Interviewer: The site on this target, thiamine diphosphokinase from Clostridia, has a phenylalanine on one of its strands, with a valine and several acidic residues nearby. A minibinder of 77 residues is set against it.

The target sequence is: MSTCYIVGAGELTRLPHREAGDLIIAADGGLDGLLAGGILPDLLIGDMDSKSRDFSGETIVFPVRKDETDSFLAYREGVKRGYRDFVLLGGTGGREDHTFANISLLLYAKKQGHSVKMIGKQNSYSVILDGEDVFSGEALSHISVFALGGNAEGVTVRGAEYEAENITLTPEYPLGASNRFVGEPVFISVERGALLIITENTASQN

The starting binder is: DVEALLENPDALSAEEVLALARFILRKALRSRNRRRYRRAYRRFVRLMRDRDLSPRYRRKMEAYAAFFEFLERRYER

Computed backbone of the complex, before any changes:
Amino acid sequence: MSTCYIVGAGELTRLPHREAGDLIIAADGGLDGLLAGGILPDLLIGDMDSKSRDFSGETIVFPVRKDETDSFLAYREGVKRGYRDFVLLGGTGGREDHTFANISLLLYAKKQGHSVKMIGKQNSYSVILDGEDVFSGEALSHISVFALGGNAEGVTVRGAEYEAENITLTPEYPLGASNRFVGEPVFISVERGALLIITENTASQN
Amino acid sequence: DVEALLENPDALSAEEVLALARFILRKALRSRNRRRYRRAYRRFVRLMRDRDLSPRYRRKMEAYAAFFEFLERRYER
Repeated sequence: MSTCYIVGAGELTRLPHREAGDLIIAADGGLDGLLAGGILPDLLIGDMDSKSRDFSGETIVFPVRKDETDSFLAYREGVKRGYRDFVLLGGTGGREDHTFANISLLLYAKKQGHSVKMIGKQNSYSVILDGEDVFSGEALSHISVFALGGNAEGVTVRGAEYEAENITLTPEYPLGASNRFVGEPVFISVERGALLIITENTASQN
Repeated sequence: DVEALLENPDALSAEEVLALARFILRKALRSRNRRRYRRAYRRFVRLMRDRDLSPRYRRKMEAYAAFFEFLERRYER
């Protein structure tokens, strides 16, 4: 049950908590934040500019003109090494196009049957695909539910301020935005389709 | 079969533990036989207290347990 951490160049407010068997991949500029936090990654993935960095560990270099983002290439390397559980750090707070691509990566990884989430400064991001999950949060903090990649059918939300049973969410009409915890955990399910779940981080979260 | 899986709790991986929690909760929400799944749930929580799970998996397990207790409070009226 080892975790592959992918650390991007965006805002890094939470460092990986390494346990035995975990893999830490710095995606290009993510190396700087890790080193500043006293964490040495196992692997650096980047372009030729990444080779000029003062890092003596394993480095995988790819052509600058590749279509995939550094975070996507890091995910593929983690899969190649046998990891099925992924946490993306440093994936928000920088360029917004990279953040959008990272949300797409969450869906892609989920469709491969992998466990995946992204942790930003103020929010955490996860995907439910044809299934369910339960979330914890402080009362009045936000939990938002969006259809991702298409319509989400048979959506049920229990324990939140606004509940729903067997509704359809569409990507263009975000009815599930800015729901809230009310002192109970929140259950969310979807019978068919994918949901992006965005929760506010709290001081007590890891 | 849920009860068969609970007879050998140490054989379950952390991923299988979460999948079992999801299955029990789904059945408790849909089934008229909620008492059967409530009993299975309580046994599941007891078994998981004794497992050495990673902090991330333990937190997720605790969230499922708390939600099941919320359902019990809501539907015992």

What kind of evidence do we have?

Designer: Every structure and every change in binding here is a computer prediction, with no laboratory measurement behind it. The binder starts with its second and fourth helices facing the target. Its L25, L29 and F67 lie against that phenylalanine, target F187, while its arginines and a lysine pair with the target's acidic side chains.

Interviewer: The first step combines E15H and R30K in helix 2 with F70Y in helix 4. What happens?

Designer: Predicted affinity rises, and all three swaps are kept. Binder Y70 lies against target G159 and E184 as the phenylalanine did, and its hydroxyl adds a hydrogen bond to E163. Position 15 gives up its contact with target M1, and position 30 loses a faint one with E191. The added bond is a plausible cause, though the swaps aren't tested separately.

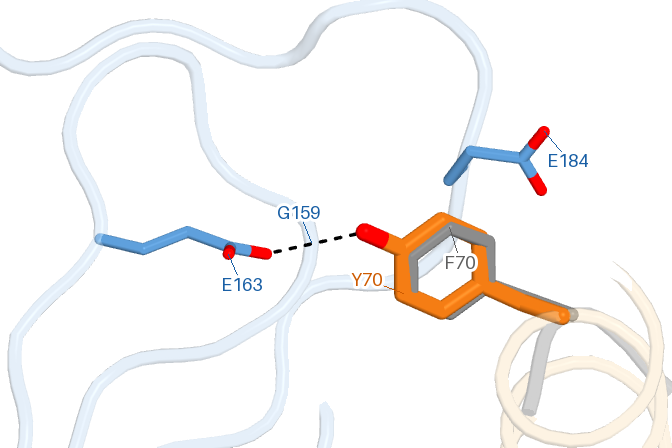
F70Y beside target G159, E163 and E184, with the old side chain gray, the new one orange and the target's residues blue. Throughout, dashed lines are the polar contacts of just the one model drawn; some don't hold up in repeat predictions, and the text doesn't count them.

Interviewer: What about L29V in helix 2 with A63E in helix 4?

Designer: This is a better predicted binder, so both carry forward. The shorter V29 keeps target F187 but no longer touches E132. Where A63 sat against target V134, the glutamate reaches S136 and hydrogen-bonds to it. The whole binder also shifts, bringing its R22 against target E132, so the gain may come from either swap or from the new seating.

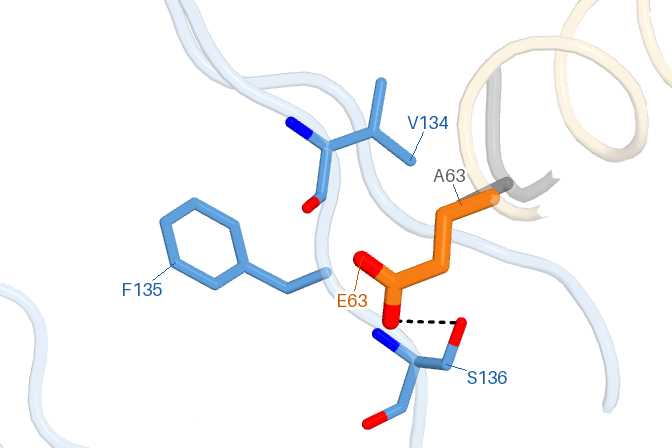
A63E with target V134, F135 and S136.

Interviewer: Next come K30L, Y57R and F67I together. How do they fare?

Designer: Predicted affinity falls sharply, and they are dropped. The variant has no reliable placement on the target, so I can only describe what is replaced. In the best design so far, K30 forms a salt bridge with target E191, Y57 hydrogen-bonds to D85, and F67 nestles among V134, R158, P185, V186 and F187. Leucine cannot pair with an acid, and isoleucine may fill that patch less well than a flat ring, but no single swap can be blamed.

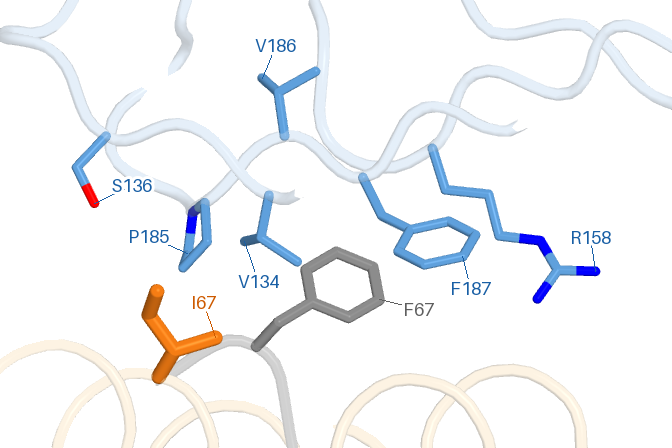
F67I with target V134, S136, R158, P185, V186 and F187.

Interviewer: And R38F alone, in helix 3?

Designer: It makes a better predicted binder and is kept. Neither side chain has a lasting contact with the target. Elsewhere, binder R26 settles against target F187 and Y57 against D85, while R56 loses its salt bridge with E19. The effect seems indirect, and the contacts don't explain it.

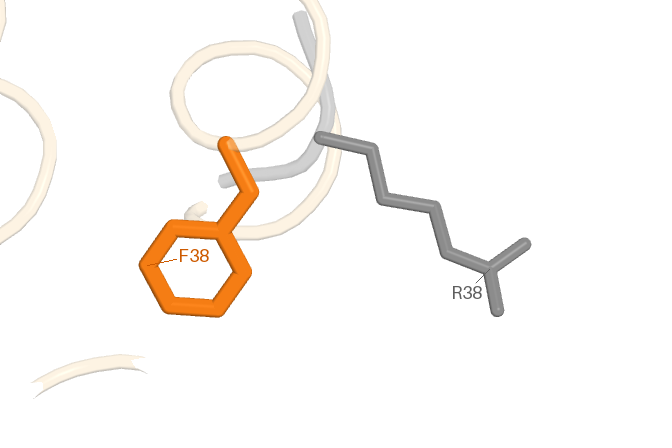
R38F, with no target residue close enough to be drawn.

Interviewer: What does A40L do, in the same helix?

Designer: Predicted affinity rises, and L40 joins the best design so far. This position also stays clear of the target, and the only contact change is that binder H15 leaves target R84. A larger hydrophobic side chain might steady the binder's own fold, but that is a guess.

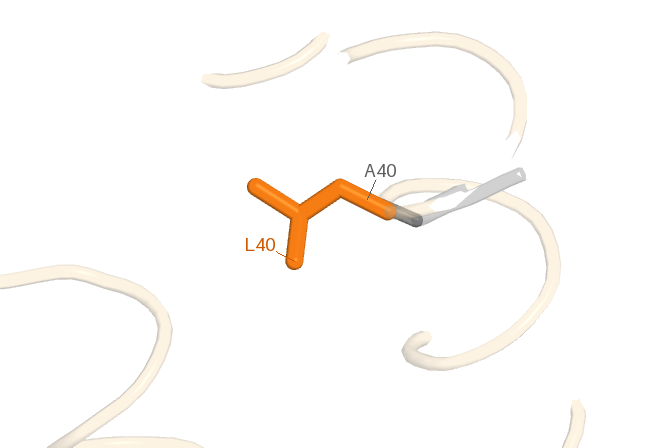
A40L, with no target residue near enough to appear.

Interviewer: How does R56Y, in helix 4, turn out?

Designer: The result is a poorer predicted binder, so arginine stays. R56 forms a salt bridge with target D85 and a hydrogen bond with S115, whereas tyrosine merely grazes S115. Its neighbour, binder Y57, loses hold of D85 too. With only one swap involved, this suggests that the aspartate favors a positive partner here.

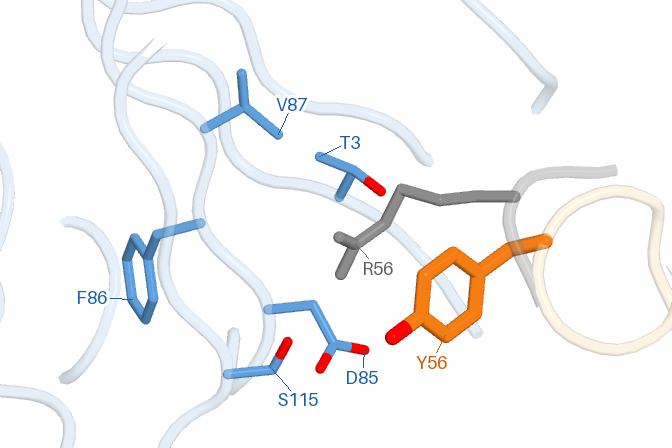
R56Y with target T3, D85, F86, V87 and S115.

Interviewer: Suppose Y57W is paired with Y75R, both in helix 4?

Designer: Predicted affinity falls a long way, and neither is kept. Tryptophan still lies against target M1 and D85 and extends to S115, but tyrosine's hydrogen bond to D85 is gone. R75 loses the light touch that Y75 had on target R158. Over in helix 2, R22 loses its bond to the target's E132 backbone and R26 leaves F187. The bulkier ring may unseat the binder, though R75 could contribute.

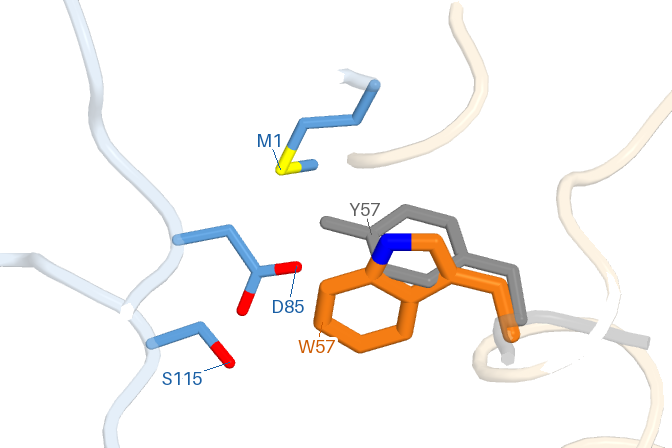
Y57W with target M1, D85 and S115.

Interviewer: What about S13D, in a loop, with Y57H?

Designer: Predicted affinity is essentially unchanged, so the best design so far stands. Histidine keeps the contact with target M1 and the hydrogen bond to D85, although it packs less against that aspartate. D13, where serine had no steady partner, forms a salt bridge with target R84. A new contact evidently needn't bring a net gain.

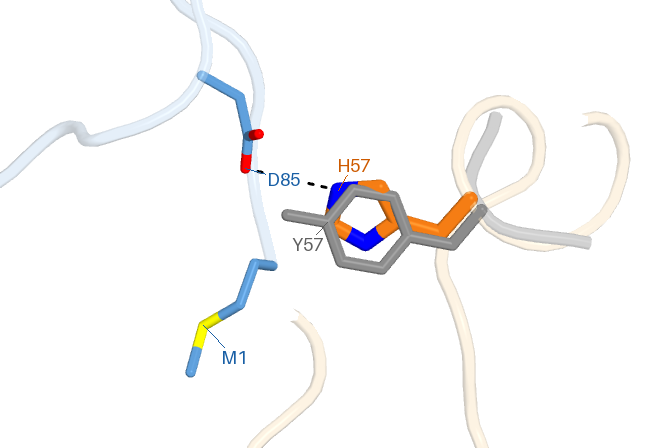
Y57H with target M1 and D85.

Interviewer: And R22Q with K30A, both in helix 2?

Designer: That pair gives a much poorer predicted binder and is set aside. Glutamine preserves R22's hydrogen bond to the backbone of target E132 but loses the contact with D133. Alanine gives up K30's salt bridge with E191, and binder R26 loses its own bridge to that glutamate. Removing positive charge opposite an acidic stretch is the likely cost, though I can't divide it between the swaps.

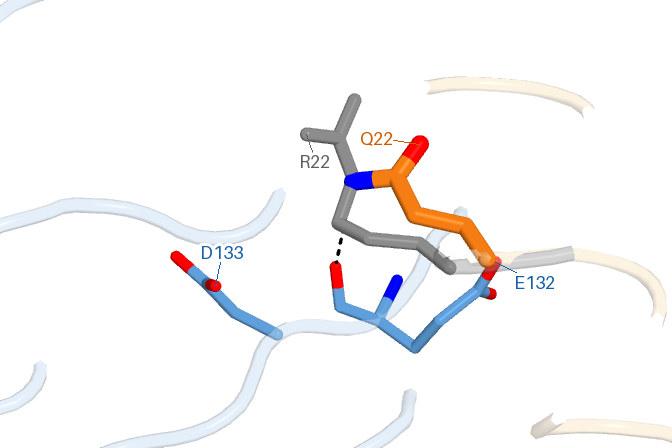
R22Q with target E132 and D133.

Interviewer: What if S13D and Y57H are joined by P55S, in helix 4?

Designer: The predicted binder is neither better nor poorer, and nothing is carried forward. Proline rested against target E19, and serine hydrogen-bonds to it, using its backbone as well. H57 again holds M1 and D85, while D13 finds no steady partner this time. Histidine looks like a tolerable substitute at 57, at least in these combinations.

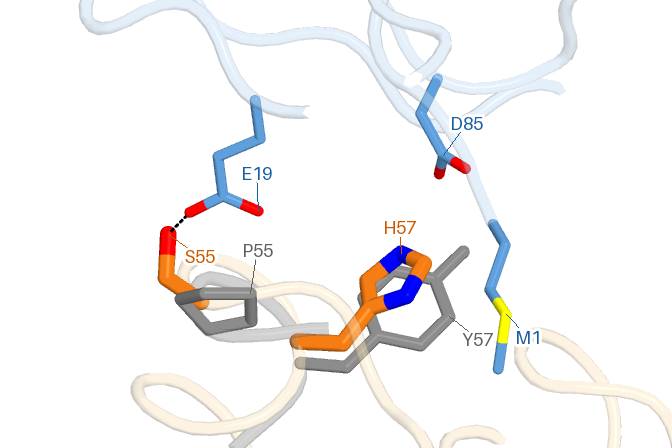
Y57H and P55S with target M1, E19 and D85.

Interviewer: How do Y70V and Y75Q do together?

Designer: Predicted affinity falls, so both tyrosines remain. Valine still touches target E184 but loses G159 and the hydrogen bond to E163, and Q75 has no steady contact where Y75 brushed R158. The salt bridge to E184 passes from binder R73 to R74. Valine's short reach and missing hydroxyl could explain the decline, but Q75 may share in it.

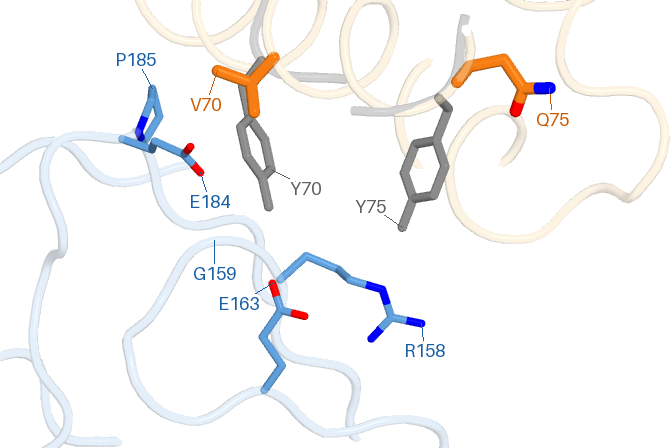
Y70V and Y75Q with target R158, G159, E163, E184 and P185.

Interviewer: What comes of Y57W with Y70L?

Designer: This is a far poorer predicted binder, and it is discarded. Leucine lies against target E184 and P185, abandoning G159 and E163. Tryptophan again extends to S115, and here it does hydrogen-bond to D85, so loss of that bond cannot explain both tryptophan results. In both, binder R22 loses the target's E132 backbone and R26 leaves F187. I suspect the ring's size, although tryptophan is never tested alone.

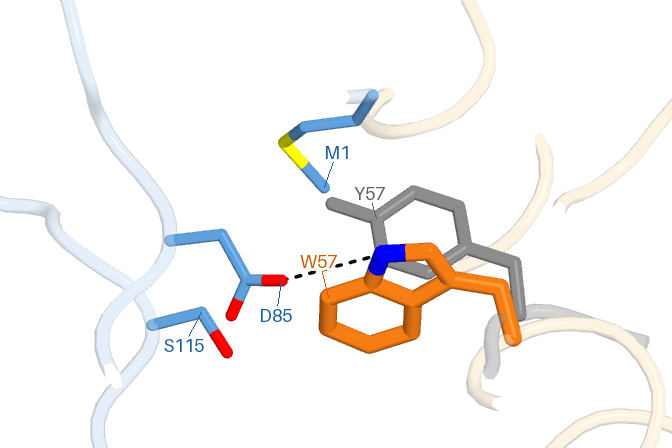
Y57W alongside target M1, D85 and S115.

Interviewer: And R73W with Y75S, near the end of helix 4?

Designer: Predicted affinity falls, and the best design so far is unchanged. R73 had a salt bridge with target E184, which the uncharged tryptophan replaces with no lasting contact. Serine loses the slight contact with R158, and binder R22 slips from the E132 backbone and D133. The lost charge pair may matter, but every variant replacing Y75 has declined, always with another swap, so either position could be responsible.

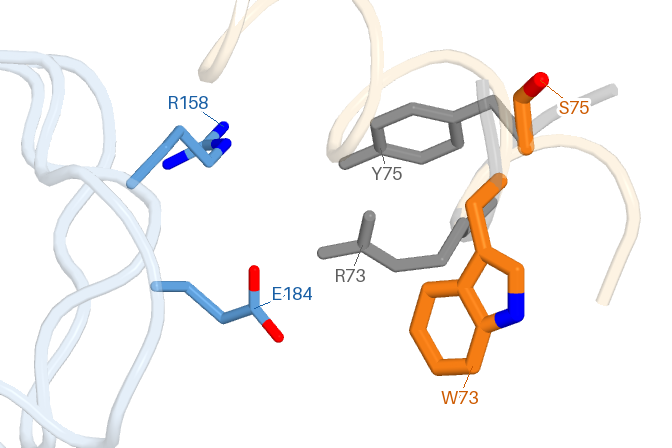
R73W and Y75S with target R158 and E184.

Interviewer: What happens with L25V in helix 2 and F67E in helix 4?

Designer: Predicted affinity falls steeply, and both are rejected. No dependable arrangement of the complex emerges. Before the swaps, L25 lightly touches target V134 and F187, and F67 packs against those residues plus R158 and P185. Putting a charge into that largely hydrophobic patch is probably costly, even with R158 nearby, though the shorter V25 may also hurt.

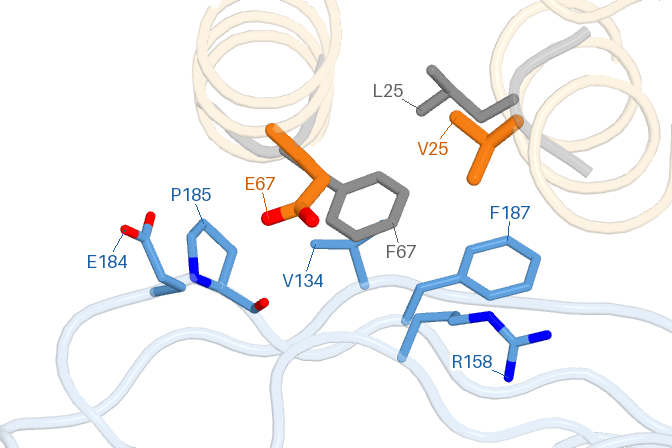
F67E and L25V, laid onto the earlier design's pose, with target V134, R158, E184, P185 and F187.

Interviewer: And L25Y on its own?

Designer: It is a much poorer predicted binder, so leucine stays. Again the binder cannot be placed with confidence. Leucine only skims target V134 and F187, yet this single swap is enough to upset the prediction. Tyrosine may be too large for the space, or may disturb the packing of the binder's own helices.

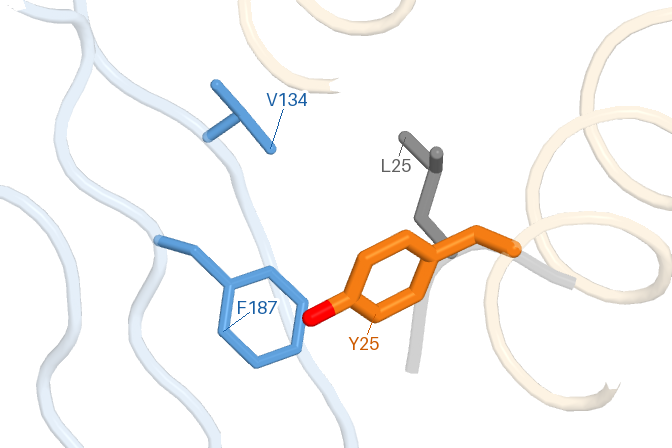
L25Y with target V134 and F187.

Interviewer: Which design is best overall?

Designer: The one reached with A40L, which also carries E15H, L29V, R30K, R38F, A63E and F70Y. It is a far better predicted binder than the start, and its interface is modelled with confidence.

Its sequence is: DVEALLENPDALSAHEVLALARFILRKAVKSRNRRRYFRLYRRFVRLMRDRDLSPRYRRKMEEYAAFFEYLERRYER

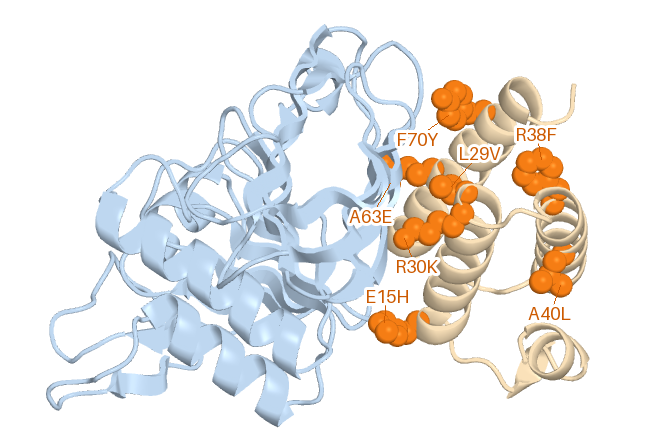
The whole final complex, with the target pale blue, the binder pale orange and the side chains that differ from the start as orange spheres.

Interviewer: So what does this target want from a binder?

Designer: The predictions favor a hydrophobic centre with charged and polar partners around it. Binder F67 covers target V134, P185 and F187, with V29 and L25 alongside. Positive side chains face the acids: R22, R26 and K30 along E132, D133 and E191, R56 at D85, K60 at D133, and R73 and R74 at E184 and E163. Hydrogen bonds come from binder Y57 to D85, E63 to S136, Y64 to D133 and Y70 to E163, with histidine apparently tolerated at 57. Away from the interface, F38 and L40 are favored for unclear reasons.

Single swaps argue against tyrosine at 25 or 56. Less directly, the combined swaps argue against replacing F67, putting tryptophan at 57, trading Y70 for an aliphatic side chain, changing Y75, or stripping positive charge from the positions that face the target's acids.